Designing a minibinder against an antibiotic biosynthesis monooxygenase

The target was an antibiotic biosynthesis monooxygenase from Alphaproteobacteria, possibly one domain of it. Its site combined a beta strand with a neighboring helical surface.

Target sequence: MALLHTAHLRVREEAIEPFRVRLLRHAATSLEREEGCHRFDFSQERSDPTLFLLIEVYADDEALRIHRESAHYLAFRADVQDWVVERHWWFWNDCAPAPQNASGDGVSKEHSGSRIGS

Starting binder, 92 residues: NRRVYSAAERALRSRLNRAEIQQAILEALLAQSPEERKAILEILDRALSGSAEAFREALKSIAPSIGIDASLVDELTNEQILDIYDQFRSNQ

The target strand ran through R87, H88, W89, W90 and F91, while the helices presented R65, R68, E69, Y73, L74 and R77. The binder met them with helices 2, 3 and 5. All structures and binding changes here were computed, and none was checked by measurement. Mutations always refer to binder residues.

1. G50->F was computed to be favorable. This helix 2 position formed a backbone hydrogen bond with target F91 both before and after, and binder E79 gained packing against target R87. Replacing a flexible glycine may have steadied the backbone, though the contacts did not settle the cause. F50 was carried forward.

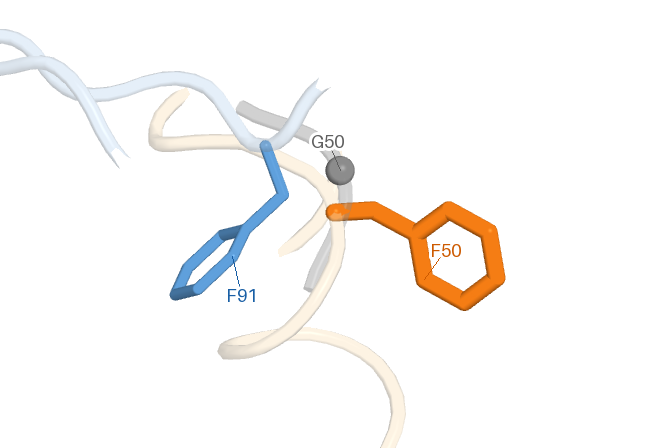
G50->F beside target F91, with the old side chain gray, the new one orange and target residues blue. These views use one predicted model apiece and draw its polar contacts as dashes; the description keeps to bonds found in a majority of the models.

2. S49->I + S51->T + F55->L + L82->E gave a large predicted loss against the best design so far, and the variant could not be placed reliably. Binder S51 had rested on target W90, F55 on target W89, and L82 on target R77, R87 and W89. A charge in place of that leucine may have been costly, but no mutation was isolated.

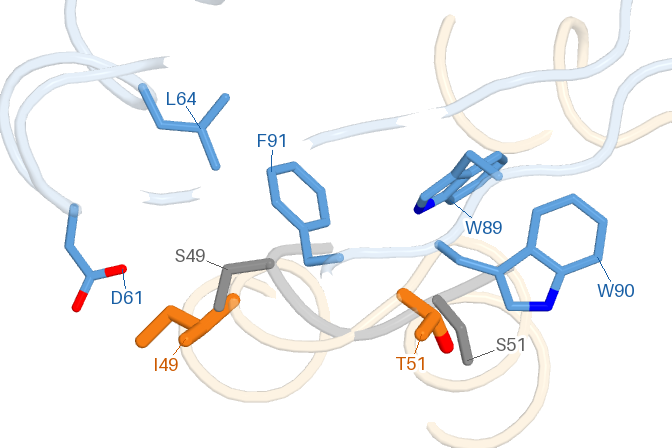
S49->I and S51->T overlaid on the earlier pose, near target L64, W90 and F91.

3. R15->Q + S49->I + E79->Q + R89->Q was expected to be a much weaker binder. I49 gained packing on target F91, but Q79 traded salt bridges to target R77 and R87 for a hydrogen bond to R87. Binder Q89 only grazed target E69, and Q15 made no lasting target contact. Losing the charge at 79 was a plausible cause.

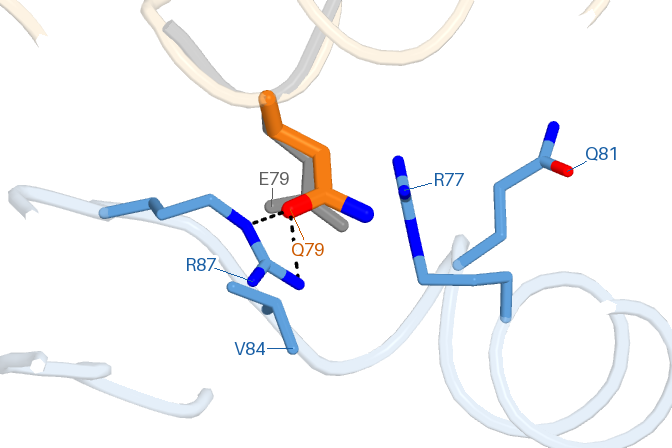
E79->Q with target R77, V84 and R87.

4. A7->P + S51->D + L82->I + D86->E was computed to be strongly unfavorable, with no dependable binding mode. The mutations affected the packing residues S51 and L82, along with binder D86, which had formed a salt bridge to target R77. A7 lay outside the interface, although proline could have disrupted helix 1.

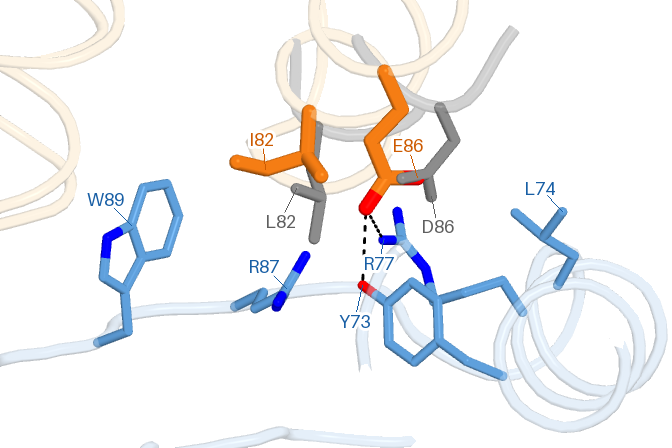
L82->I and D86->E with target Y73, R77, R87 and W89.

5. A52->F alone brought a large predicted loss. The alanine, in helix 3, had packed against target W89 while their backbones hydrogen bonded. The variant's placement was uncertain, but a phenyl ring probably could not fit where the chains came so close.

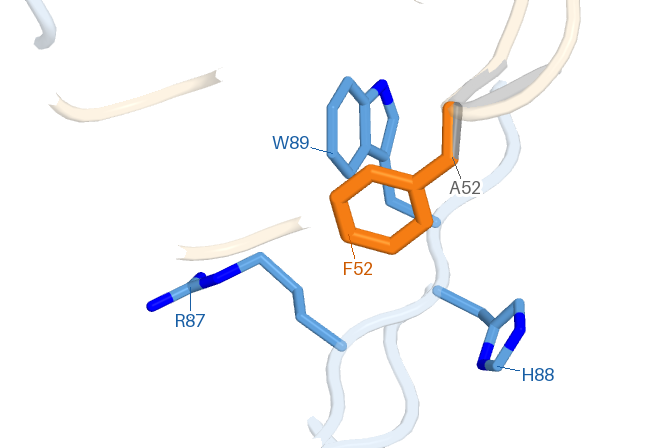
A52->F overlaid on the earlier pose, beside target R87, H88 and W89.

6. D45->Y left predicted binding about unchanged. The aspartate in helix 2 had only brushed target R65, whereas tyrosine lay against it and hydrogen bonded to the backbone of target D61. These added contacts brought no clear benefit, and the mutation was not kept.

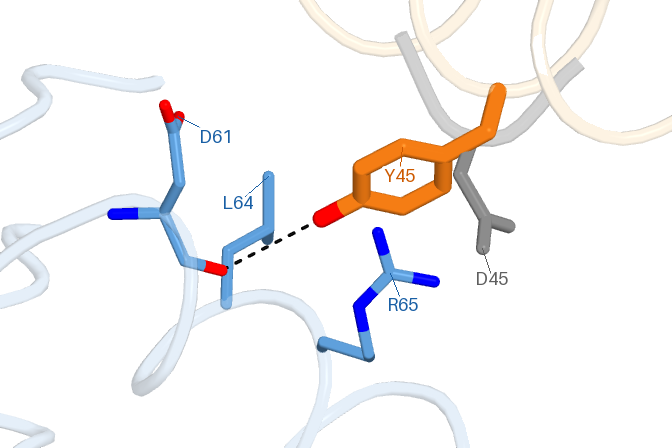
D45->Y with target D61, L64 and R65.

7. S90->Q was computed to be neutral. The longer side chain packed against target L74, which serine had hardly reached, but binder E79 lost its packing on target R87. The effects may have cancelled, and S90 stayed.

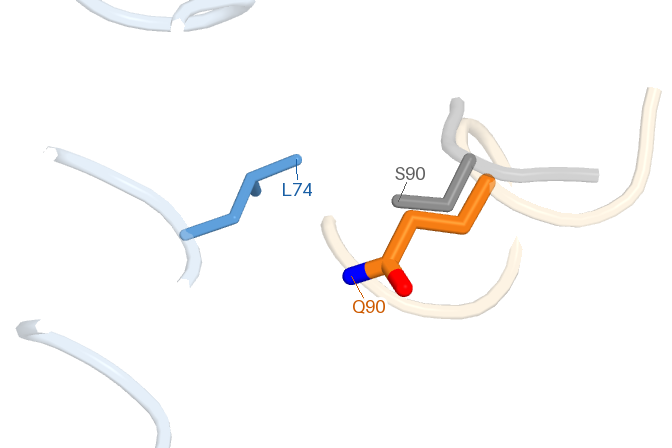
S90->Q beside target L74.

8. L48->K + E79->D + L82->F + D83->G produced a large predicted loss and no trustworthy complex. Both leucines had packed against target W89, E79 had paired with target R77 and R87, and D83 had been peripheral. Charge at 48, bulk at 82, shorter reach at 79 or a glycine loosening helix 5 could each have contributed.

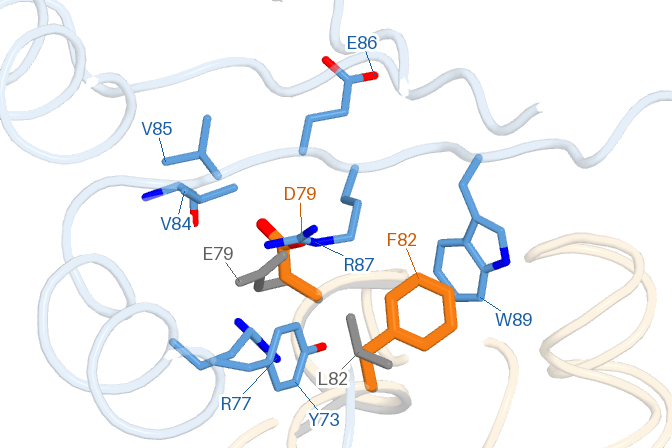
E79->D and L82->F overlaid on the earlier pose, near target R77, R87 and W89.

9. S51->W + N78->Q + L82->Y + D86->W was expected to bind far more weakly. Binder N78 had hydrogen bonded to the backbone of target R87, and D86 had paired with target R77. The new contacts could not be assigned, but adding bulky aromatics while removing an acid plausibly spoiled both shape and charge matching.

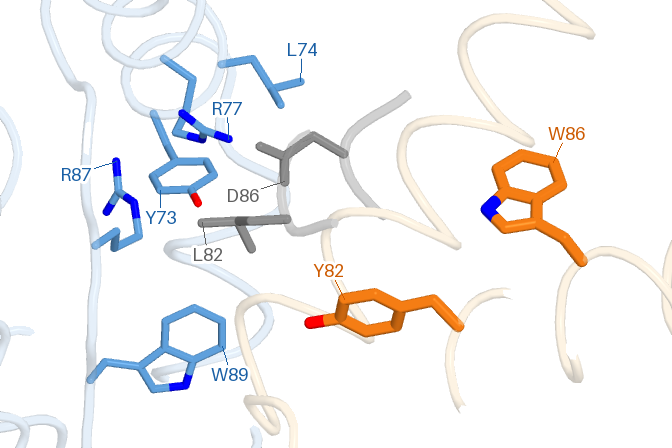
L82->Y and D86->W overlaid on the earlier pose, near target Y73, R77 and W89.

10. D86->E by itself was computed to be strongly unfavorable. Aspartate had formed a salt bridge to target R77, and the glutamate variant had no reliable placement. Since the charge was unchanged, the extra methylene may have fitted poorly in this particular background.

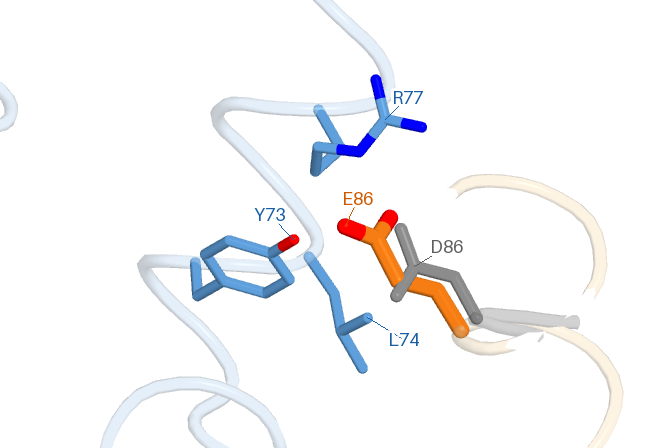
D86->E overlaid on the earlier pose, with target Y73, L74 and R77.

11. E79->R led to a large predicted loss. The glutamate had bridged target R77 and R87 and touched target V84. No clear binding mode emerged for the variant, consistent with repulsion from placing a positive charge between arginines.

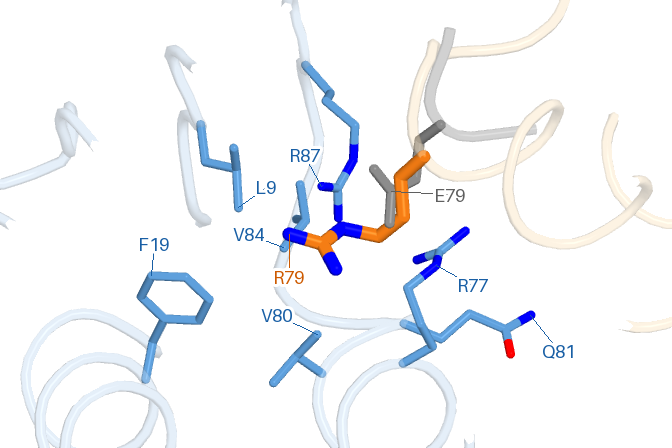
E79->R overlaid on the earlier pose, among target R77, V84 and R87.

12. A52->V + F55->L + D86->W + R89->Y was expected to be a much weaker binder, and its position on the target was unresolved. Binder A52 and F55 had contacted target W89, D86 had paired with target R77, and binder R89 had leaned on target E69. Crowding at 52 or the missing acid seemed reasonable explanations, though neither was tested separately here.

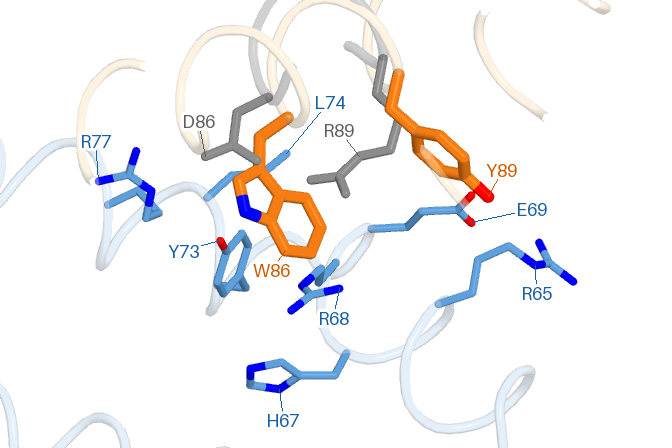
R89->Y and D86->W overlaid on the earlier pose, near target E69, Y73 and R77.

13. I68->V made no appreciable predicted difference. Neither residue at this loop position held a steady contact with the target, which probably explained the tolerance. I68 was retained.

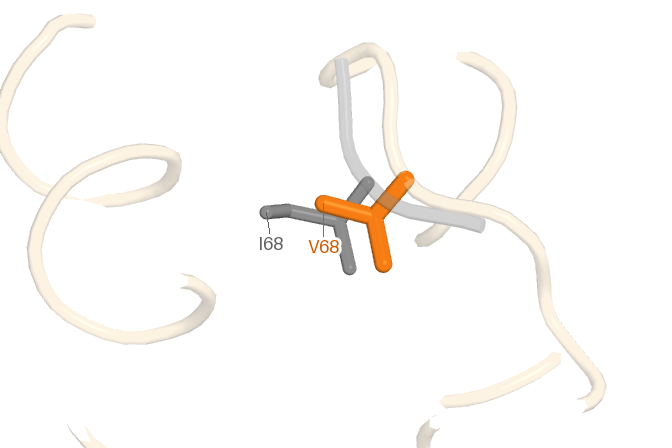
I68->V, with no target residue near enough to draw.

14. S49->V + F50->G + A70->P + R89->W was computed to be highly unfavorable, without a credible bound structure. It undid round 1, put proline into helix 4 away from the interface, and replaced the arginine lying against target E69. S49 had made only marginal contacts. The loss could not be pinned on any one mutation.

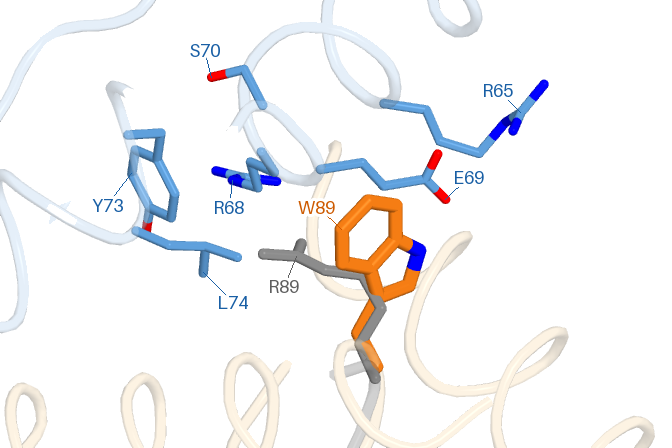
Binder R89->W overlaid on the earlier pose, near target R68, E69 and Y73.

15. Q32->R + D45->Y + E79->D + D86->E gave a predicted gain, and all four were carried forward. Y45 packed on target R65 and hydrogen bonded to the backbones of target D61 and R65. D79 kept the salt bridges to target R77 and R87 but gave up contact with V84. E86 kept its bridge to target R77, adding packing there and a hydrogen bond to target Y73. Position 32 stayed off the interface. Alone, D45->Y had been neutral and D86->E a large predicted loss, so context mattered. Perhaps shortening one acid and lengthening the other let helix 5 sit better around target R77.

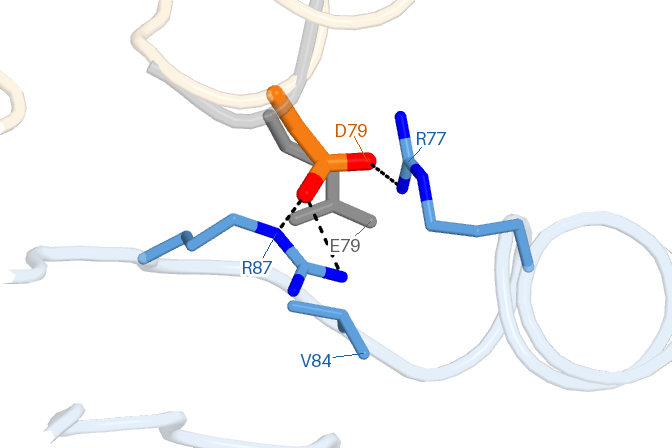
E79->D with target R77, V84 and R87.

16. E86->N was expected to be a weaker binder than the new best design so far. Asparagine touched target L74 but lost the salt bridge and packing with target R77 and the hydrogen bond to Y73. Binder D83 picked up a salt bridge to R77, and D79 a backbone hydrogen bond, apparently without making up the difference. E86 stayed.

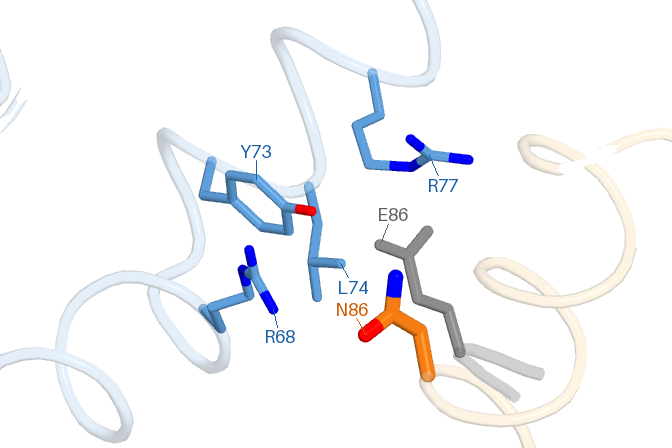
E86->N with target Y73, L74 and R77.

The best design overall came from round 15 and carried Q32->R + D45->Y + G50->F + E79->D + D86->E. It was predicted to bind far better than the start, with a confidently modelled interface.

Final sequence: NRRVYSAAERALRSRLNRAEIQQAILEALLARSPEERKAILEILYRALSFSAEAFREALKSIAPSIGIDASLVDELTNDQILDIYEQFRSNQ

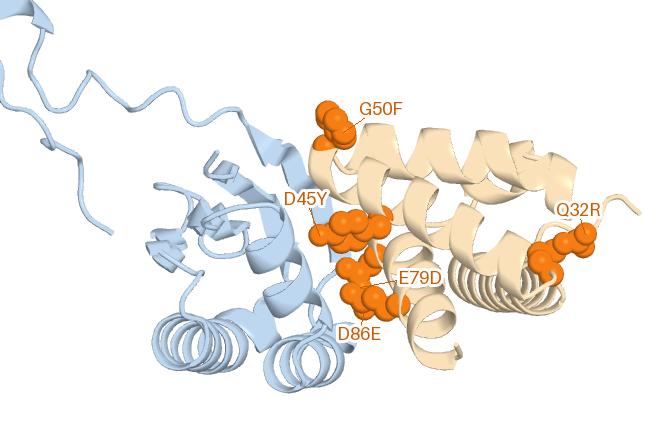
The final complex, with the target pale blue, the binder pale orange and side chains that differ from the start as orange spheres.

For this target, the predictions favored backbone pairing from binder positions 50 and 52 to target F91 and W89, with phenylalanine over glycine at 50 and a small alanine at 52. Hydrophobic L48, F55 and L82 surrounded target W89, although they were only ever mutated in groups. On helix 5, the predictions favored acids at 79, facing target R77 and R87, and at 86, facing R77 and Y73. Their lengths were best judged together, since D79 with E86 did well alongside Y45 and R32, while E79 with E86 did poorly. The changes to avoid were bulk at 52, a positive charge at 79, loss of either acid and, less certainly, charged residues in the cluster around target W89.